# Sequence changes in a nanobody against PepK: a mutant-by-mutant note

The site considered here poses a mixed chemical problem. One part is a loop with two exposed aromatic rings beside an acidic and a hydroxyl side chain; the other is a pair of strands where greasy, polar and charged side chains sit close together. A binder has to cover the rings and the greasy patches without stranding charge, and also satisfy the hydrogen-bonding groups of an exposed strand.

The target is PepK from Sulfolobaceae, a family of archaea, and the binder is a nanobody (VHH). All structures and all effects on binding described below are computed; none has been measured.

Target sequence: MEKGLESIIKKALLEILEIYFGNSKTEKDFDKIYEDVKDSFGYARLDNIRKQLGMTEEQFYGRFREHIMKNYELIQGGQEGMILHGVLYGIIKKR

Starting nanobody sequence: QVQLQESGGGLVQAGGSLRLSCAASGSGVILEDVGWYRQAPGKEREQVAGITVDGRTTYADSVKGRFTISRDNDTVYLQMNSLKPEDTAVYYCAAVFALLDSGGAKVFYWGQGTQVTVSS

A model of the two together, with the target as the first chain:
């Protein structure tokens, strides 16, 4: 019983740390990673930015949807991204 | 529908040359920026060369002086000279197209890739 409680507490602490880590990422962190990963044309994959920030899809797109929509051009393509009106936008370029 | 078809890959000895081609096709689209990218096993895909719609070229530092990108209408070439074993990778053509019937919306397509293997 004591071992089972310890396991539950450890799992809860890990989940809290993951939420805190995800919520600590800022728009500045996003933009810095974008500058590091964009190609010479300025195209960057959203999945690459997400992975370098260490975020899940839910955390990343929930946290940054508005920032992306406001500051970046959305380009169709990729295997992961934002879906708008049934179209997948997985590539971005700074406005 | 848009398509990119790479060709010209193969096995070559160090110091040799290869010329890659990327033929772009599609109705209702305008071909804009085109790049060559490569991915070695266990590495992230990297851009090695690019050519803009207005003809400006760029190169990764690792290939400057050895690789030349050029464009003839809807075909883009990558001339690769003085090849090194470190250049071994799958090479991908990728391009942005503007969709004429969608208000100029842009779409990014990858080619299927062509293997380049440089033996020492």
């Amino acid at each position: 019983m004591e071992k089972g409680l310890e396991s539950i507490i450890k799992k809860a602490l890990l989940e809290i740390l993951e939420i805190y880590f995800g919520n600590s990422k800022t728009e500045k962190d996003f933009d810095k990673i974008y500058e590091d990963v964009k190609d010479s044309f300025g195209y960057a994959r959203l999945d690459n930015i997400r992975k370098q920030l260490g975020m899940t899809e839910e955390q990343f797109y929930g946290r940054f949807r508005e920032h992306i929509m406001k500051n970046y051009e959305l380009i169709q393509g990729g295997q992961e991204g934002m879906i708008l009106h049934g179209v997948l936008y997985g590539i971005i370029k700074k406005r | 529908q848009v398509q990119l078809q790479e060709s010209g890959g193969g096995l070559v000895q160090a110091g040799g040359s290869l010329r890659l081609s990327c033929a772009a096709s599609g109705s209702g689209v305008i071909l804009e920026d085109v790049g060559w990218y490569r991915q070695a096993p266990g590495k992230e895909r990297e851009q090695v060369a690019g050519i803009t719609v207005d003809g400006r070229t760029t190169y990764a530092d690792s290939v400057k002086g050895r690789f030349t990108i050029s464009r003839d209408n809807d075909t883009v070439y990558l001339q690769m000279n003085s090849l090194k074993p470190e250049d071994t990778a799958v090479y991908y053509c990728a391009a942005v197209f503007a969709l004429l019937d969608s208000g100029g919306a842009k779409v990014f397509y990858w080619g299927q890739g062509t293997q380049v293997t440089v033996s020492s």

Residues are numbered sequentially along each chain shown. On the target, the loop part of the site comprises Asp39, Ser40, Phe41, Tyr43 and Gly77, and the strands contribute Glu73, Leu74, Ile75, Gln76, Tyr89, Ile91 and Lys93. In the starting nanobody, CDR1 and CDR2 mostly face the loop, while CDR3 reaches the strands. Each mutant is compared with the running best, and its mutations are carried forward only if it is the better predicted binder.

## 1. Ile51→Leu and Phe108→Tyr

This mutant joins Ile51→Leu in CDR2 to Phe108→Tyr in CDR3, and it is a poorer predicted binder than the starting design. Residue 51 makes only marginal contact with target Phe41 before and after. Tyr108 keeps the packing on target Tyr43 and Ile91 and the backbone hydrogen bond with Gln76, but binder Lys106 no longer packs on Ile75. The added hydroxyl may sit poorly in a greasy contact, though the pair leaves the cause open.

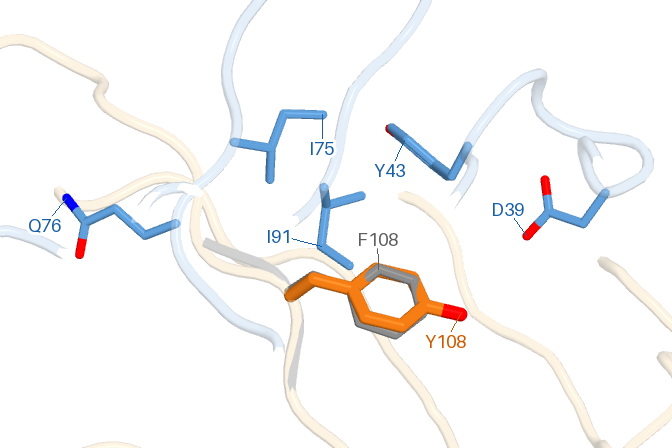
Close-up of Phe108→Tyr with target residues Asp39, Tyr43, Ile75, Gln76 and Ile91; the old side chain is gray, the new one orange and the target blue. Throughout, dashed lines are the polar contacts of just the one model drawn; only those that persist from model to model count as bonds in the text.

## 2. Asp33→Leu and Val107→Asn

Asp33→Leu in CDR1 is combined with Val107→Asn in CDR3; together they are computed to be strongly unfavorable. In the running best, Asp33 packs on target Phe41 and Tyr43 and hydrogen-bonds to Tyr43, while Val107 packs on Gln76. The model cannot place the mutant reliably, so its new contacts are unknown. Leucine cannot replace the hydrogen bond of the aspartate, which is a likely part of the loss.

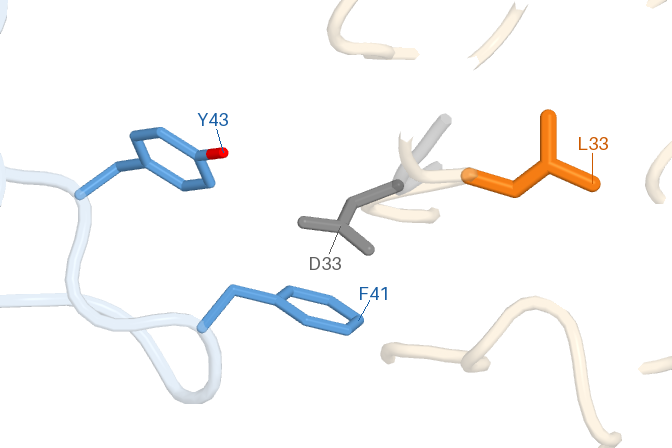
Close-up of Asp33→Leu with target residues Phe41 and Tyr43.

## 3. Val96→Phe and Val107→Ile

Both mutations, Val96→Phe and Val107→Ile, enlarge hydrophobic side chains in CDR3, and predicted binding is far weaker. Val96 normally packs on target Tyr43 and Val107 on Gln76; with both enlarged, no dependable arrangement emerges from the model. The extra bulk may not fit, but the two positions cannot be separated here.

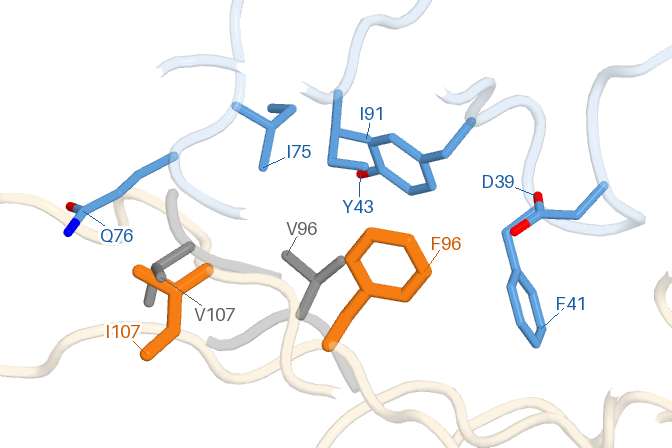
Close-up of Val96→Phe and Val107→Ile with target residues Asp39, Phe41, Tyr43, Ile75, Gln76 and Ile91.

## 4. Gly35→Ile and Lys106→His

With Gly35→Ile in CDR1 and Lys106→His in CDR3, the modelled interface deteriorates. The contacts do not show why. Ile35 gains packing on target Asp39 and Phe41, where Gly35 hardly reaches Phe41, and His106 adds a hydrogen bond to Glu73 while keeping its packing on Ile75 and its backbone hydrogen bond with Gln76. More contacts on paper do not guarantee a better prediction.

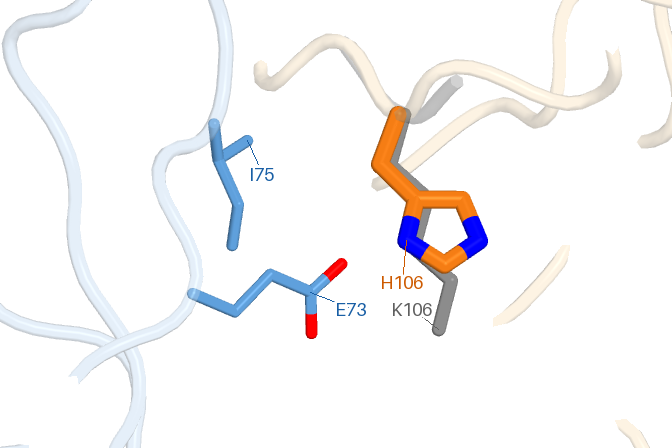
Close-up of Lys106→His with target residues Glu73 and Ile75.

## 5. Ile51→Tyr and Val96→Leu

Ile51→Tyr in CDR2 and Val96→Leu in CDR3 make a mutant whose predicted binding is weaker. Tyr51 gains nothing over the isoleucine, still only grazing target Phe41, and Leu96 packs on Tyr43 just as Val96 does. The visible difference lies elsewhere: binder Lys106 loses its packing on Ile75. The larger side chains may disturb their surroundings, although which one matters is unresolved.

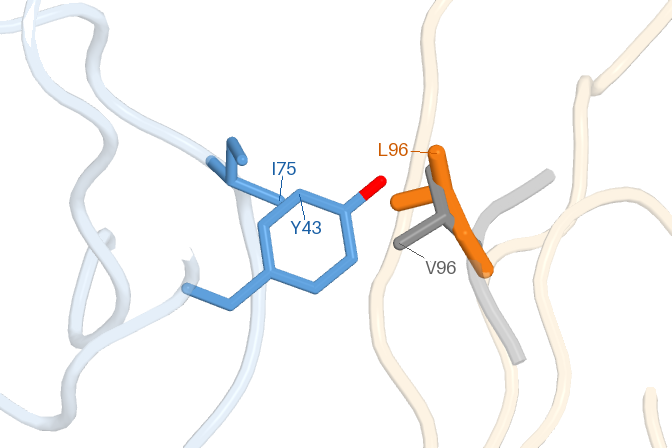
Close-up of Val96→Leu with target residues Tyr43 and Ile75.

## 6. Gly35→Phe

The single mutation Gly35→Phe, in CDR1, is predicted to be advantageous, and it is carried forward. Glycine has no side chain to offer and only skims target Phe41; Phe35 packs on both Phe41 and Tyr43. Nearby contacts rearrange: Tyr37 gives up its hydrogen bond to Asp39, Gln47 takes one up but loses its hydrogen bond to the backbone of Ser40, Thr58 now packs on Phe41, and Lys106 on Glu73. Aromatic surface against two aromatic rings is the plausible source of the gain.

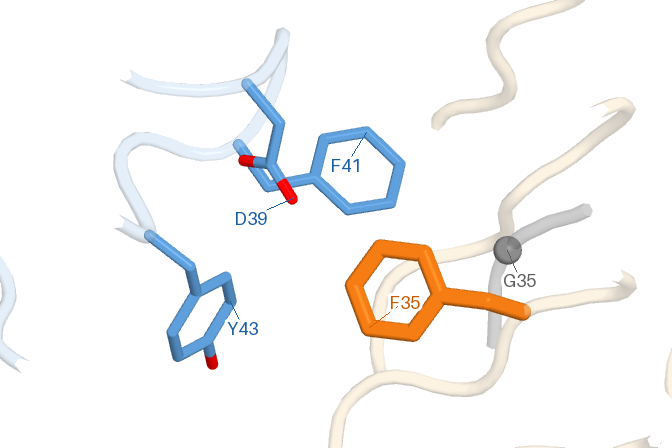
Close-up of Gly35→Phe with target residues Asp39, Phe41 and Tyr43.

## 7. Asp33→His and Phe108→Met

Asp33→His in CDR1 and Phe108→Met in CDR3 are, as a pair, predicted to be severely damaging. Asp33 holds target Tyr43 by packing and a hydrogen bond, and Phe108 now packs on Ile91 beside its backbone hydrogen bond with Gln76. The mutant has no trustworthy placement. One change removes a negative charge and the other an aromatic ring, and either loss could contribute.

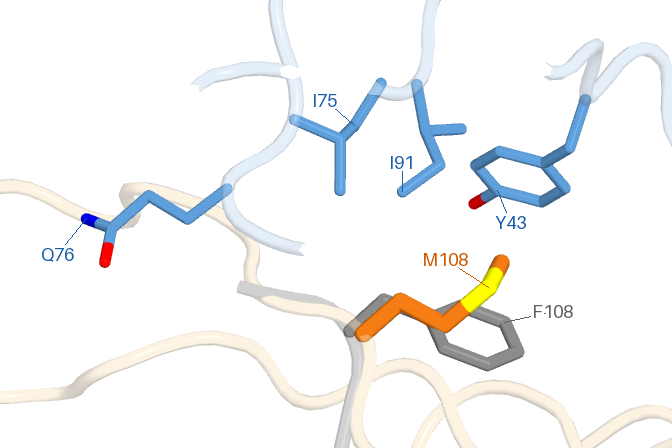
Close-up of Phe108→Met with target residues Tyr43, Ile75, Gln76 and Ile91.

## 8. Gly50→Leu and Val96→Met

Gly50→Leu in CDR2 and Val96→Met in CDR3 together give a much poorer predicted binder. Gly50 lies at the margin of target Phe41, and Val96 packs on Tyr43. Both replacements are bulkier, and the model finds no settled position for the nanobody; crowding is a reasonable inference, not something the contacts demonstrate.

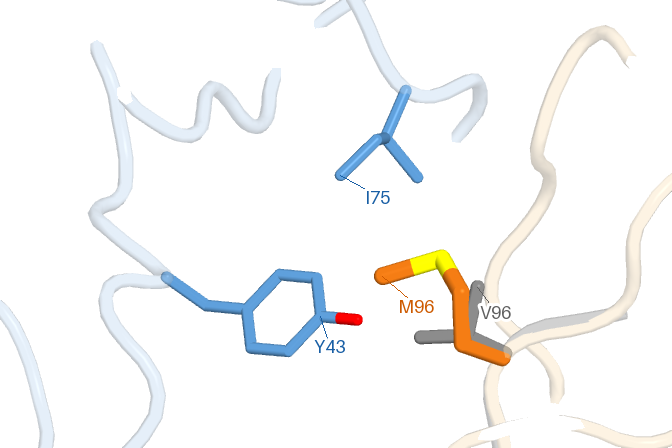
Close-up of Val96→Met, the variant laid onto the earlier design's pose, with target residues Tyr43 and Ile75.

## 9. Phe35→Tyr and Phe108→Asn

Here Phe35→Tyr in CDR1 accompanies Phe108→Asn in CDR3, and the modelled interface deteriorates sharply. Phe35 packs on target Phe41 and Tyr43, and Phe108 on Ile91; the mutant's own contacts cannot be read with confidence. Asparagine is small and polar, a poor substitute for an aromatic ring against isoleucine, but the share owed to Tyr35 remains unknown.

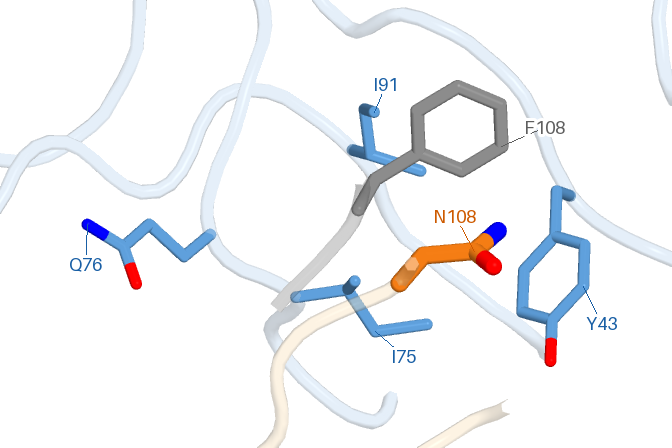
Close-up of Phe108→Asn with target residues Tyr43, Ile75, Gln76 and Ile91.

## 10. Thr52→Gly and Val96→Lys

Thr52→Gly in CDR2 and Val96→Lys in CDR3 are computed to be highly unfavorable in combination. Thr52 packs on target Phe41 and Val96 on Tyr43, and the model offers no firm picture of what replaces these contacts. Glycine gives up the side chain that touches Phe41, while lysine puts a charge where a hydrophobic group sat.

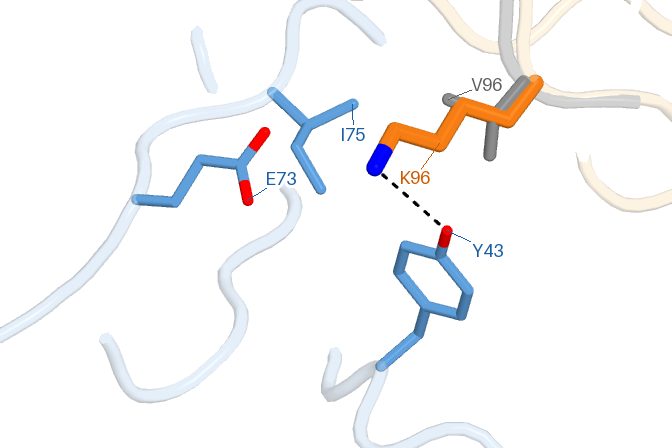
Close-up of Val96→Lys with target residues Tyr43, Glu73 and Ile75.

## 11. Thr52→Val and Thr57→Ser

Two CDR2 mutations, Thr52→Val and Thr57→Ser, leave predicted binding far weaker. Val52 still packs on target Phe41, Ser57 loses the slight touch that Thr57 had there, and binder Asp33 stops packing on Phe41. These changes look too modest to account for so large a drop, so the cause stays unexplained.

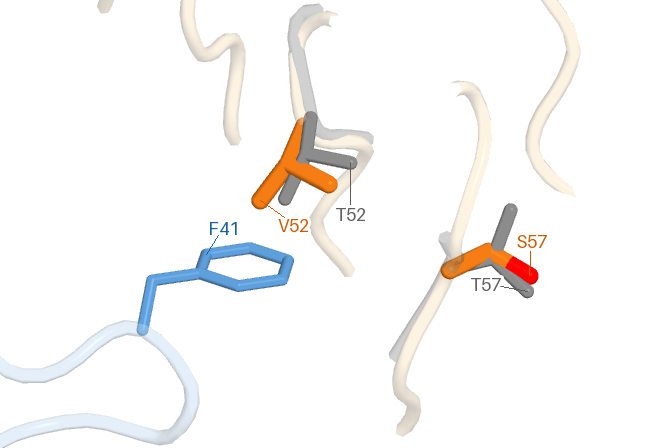
Close-up of Thr52→Val and Thr57→Ser with target residue Phe41.

## 12. Ser102→Gln and Val107→Ala

With Ser102→Gln and Val107→Ala, both in CDR3, the mutant is a better predicted binder and becomes the running best. Ser102 has no lasting contact with the target, whereas Gln102 hydrogen-bonds to Gln76. Ala107 still packs on Gln76 despite being smaller than valine. The new polar contact is a natural candidate for the gain, but the two mutations are not tested apart.

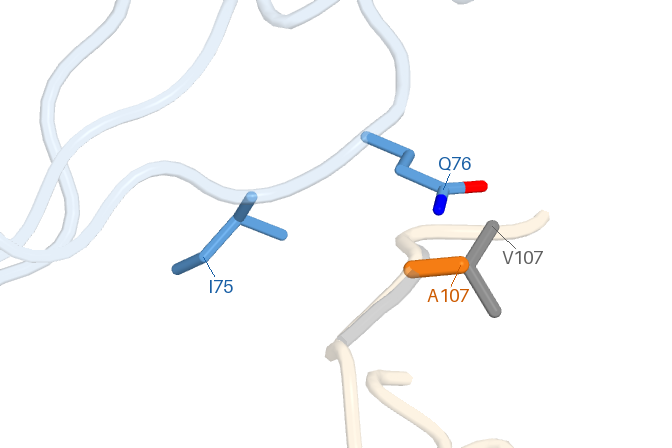
Close-up of Val107→Ala with target residues Ile75 and Gln76.

## 13. Phe35→Val and Gly50→Phe

Phe35→Val in CDR1 and Gly50→Phe in CDR2 in effect move an aromatic ring from one loop to another, and the result is predicted to be badly damaging. Phe35 packs on target Phe41 and Tyr43, while Gly50 scarcely meets Phe41. No reliable placement is obtained for the mutant. Valine offers less surface to the two rings, and phenylalanine at position 50 evidently does not compensate.

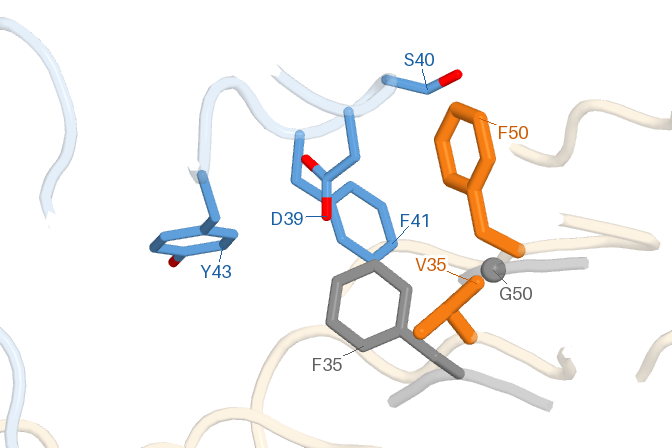
Close-up of Phe35→Val and Gly50→Phe with target residues Asp39, Ser40, Phe41 and Tyr43.

## 14. Ala105→Gln and Phe108→Trp

Ala105→Gln and Phe108→Trp, both in CDR3, make predicted binding stronger, and both are kept. Ala105 only brushes target Gln76; Gln105 packs on Gln76 and Tyr89, and its side chain hydrogen-bonds to the backbone of Leu74. Trp108 packs on Tyr43 as well as Ile91 and retains the backbone hydrogen bond with Gln76. A broader aromatic surface and a new polar contact both plausibly help, in proportions that cannot be told.

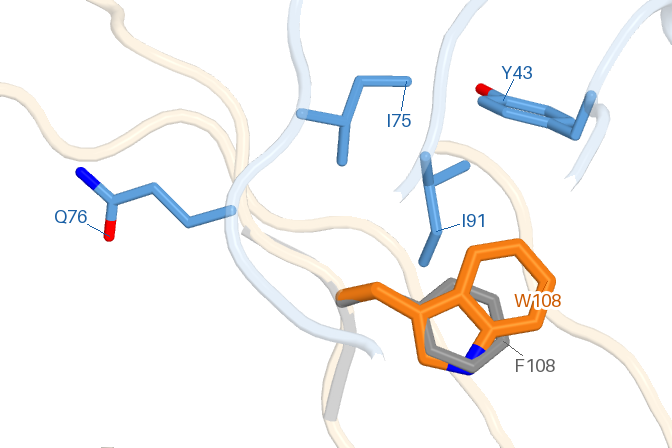
Close-up of Phe108→Trp with target residues Tyr43, Ile75, Gln76 and Ile91.

## 15. Phe35→Trp and Ala107→Pro

Phe35→Trp in CDR1 plus Ala107→Pro in CDR3 yields a far poorer predicted binder. Trp35 still packs on target Phe41 and Tyr43, but Pro107 nearly loses Gln76. Asp33 gains a salt bridge with Lys93 yet no longer packs on Phe41; binder Glu32 comes close to the like-charged Glu73; and the hydrogen bonds from Gln47 to Asp39 and from Thr58 to Ser40 disappear. The lost polar contacts and the charge repulsion may outweigh the new salt bridge.

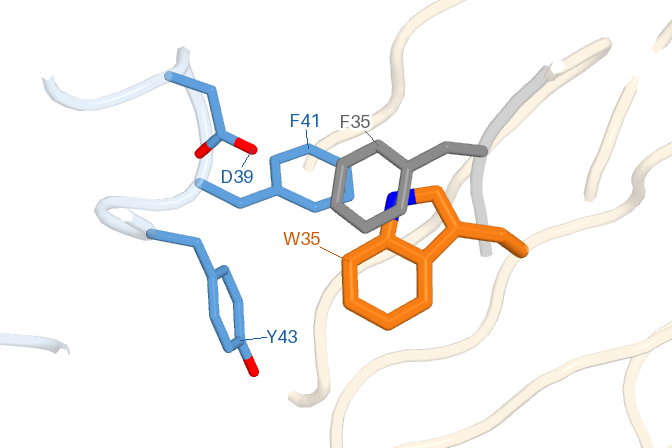
Close-up of Phe35→Trp with target residues Asp39, Phe41 and Tyr43.

## 16. Asp33→Ile and Phe35→Gly

Asp33→Ile and Phe35→Gly, both in CDR1, are computed to be very unfavorable together. Ile33 keeps the packing on target Phe41 and Tyr43 but not the hydrogen bond to Tyr43, and Gly35 has no steady contact at all. Ala107 also stops packing on Gln76. A new salt bridge between binder Glu44 and target Arg45 does not rescue the prediction, which fits the loss of both a polar and an aromatic contact.

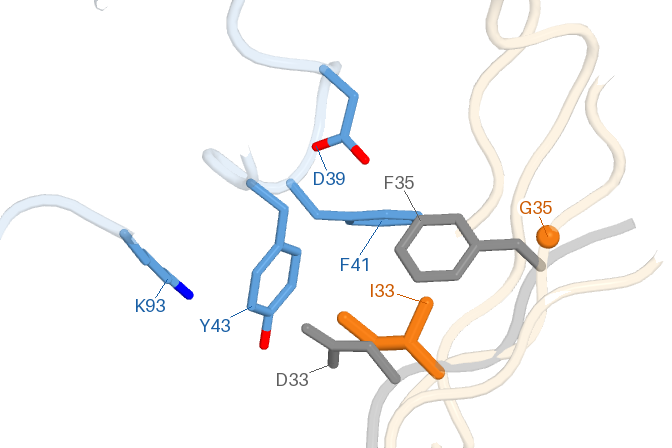
Close-up of Asp33→Ile and Phe35→Gly with target residues Asp39, Phe41, Tyr43 and Lys93.

## 17. Asp33→Lys and Val96→Pro

For Asp33→Lys in CDR1 with Val96→Pro in CDR3, predicted binding is far weaker than that of the running best. Asp33 contributes packing on target Phe41 and Tyr43 and a hydrogen bond to Tyr43; Val96 packs on Tyr43. What the mutant does instead cannot be resolved. Lysine reverses the charge at position 33, a likely handicap, while the effect of proline is not isolated.

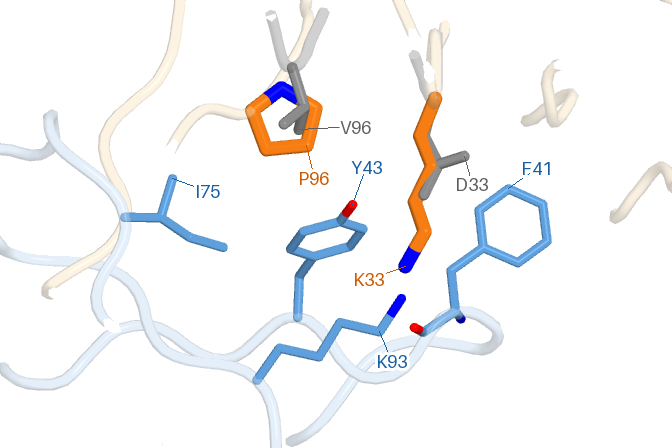
Close-up of Asp33→Lys and Val96→Pro, the variant laid onto the earlier design's pose, with target residues Phe41, Tyr43, Ile75 and Lys93.

## The overall best design

The overall best is the mutant from section 14. It differs from the starting nanobody by Gly35→Phe, Ser102→Gln, Ala105→Gln, Val107→Ala and Phe108→Trp, and is a far better predicted binder than that start.

Final nanobody sequence: QVQLQESGGGLVQAGGSLRLSCAASGSGVILEDVFWYRQAPGKEREQVAGITVDGRTTYADSVKGRFTISRDNDTVYLQMNSLKPEDTAVYYCAAVFALLDQGGQKAWYWGQGTQVTVSS

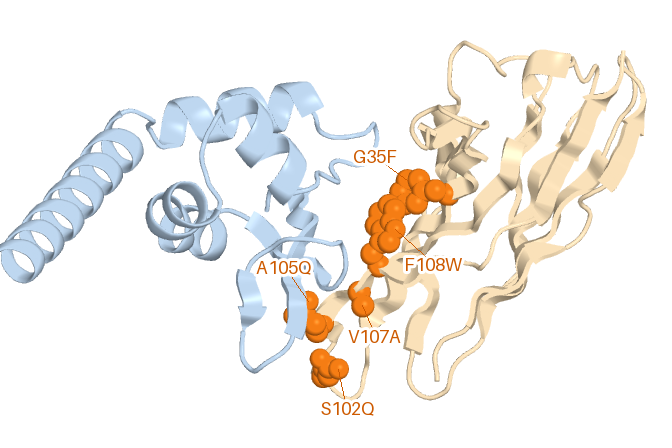
The whole final complex, with the target pale blue, the binder pale orange and the side chains that differ from the start shown as orange spheres.

## What this target wants from a binder

The predictions favor an aromatic side chain facing the target's Phe41 and Tyr43. Phenylalanine at position 35 is the clearest case, since Gly35→Phe is tested alone; tyrosine, tryptophan, valine and glycine there all appear in mutants that fare far worse, though always with a second mutation. Beside it, Asp33 is best left alone: leucine, histidine, isoleucine and lysine all accompany large predicted losses, consistent with a need for its acidic, hydrogen-bonding group.

At position 96, against Tyr43, the predictions favor valine. Larger hydrophobic residues, lysine and proline all coincide with weaker predicted binding, again in pairs. Thr52, which packs on Phe41, is also best retained, on thinner evidence.

Along the strands, CDR3 does well with polar reach and one broad ring. Glutamines at 102 and 105 hydrogen-bond to Gln76 and to the backbone of Leu74, and tryptophan at 108 covers Tyr43 and Ile91, where tyrosine, methionine and asparagine accompany losses. Alanine at 107 suits the contact with Gln76, while asparagine, isoleucine and proline appear only in poorer mutants. Lys106 is worth keeping: in the final model it forms a salt bridge with Glu73 and packs on Ile75.

What to avoid, on these predictions, is added bulk at positions 50 and 96, loss of the acid at 33, and trust in contact gains alone, since several poorer mutants also gain contacts.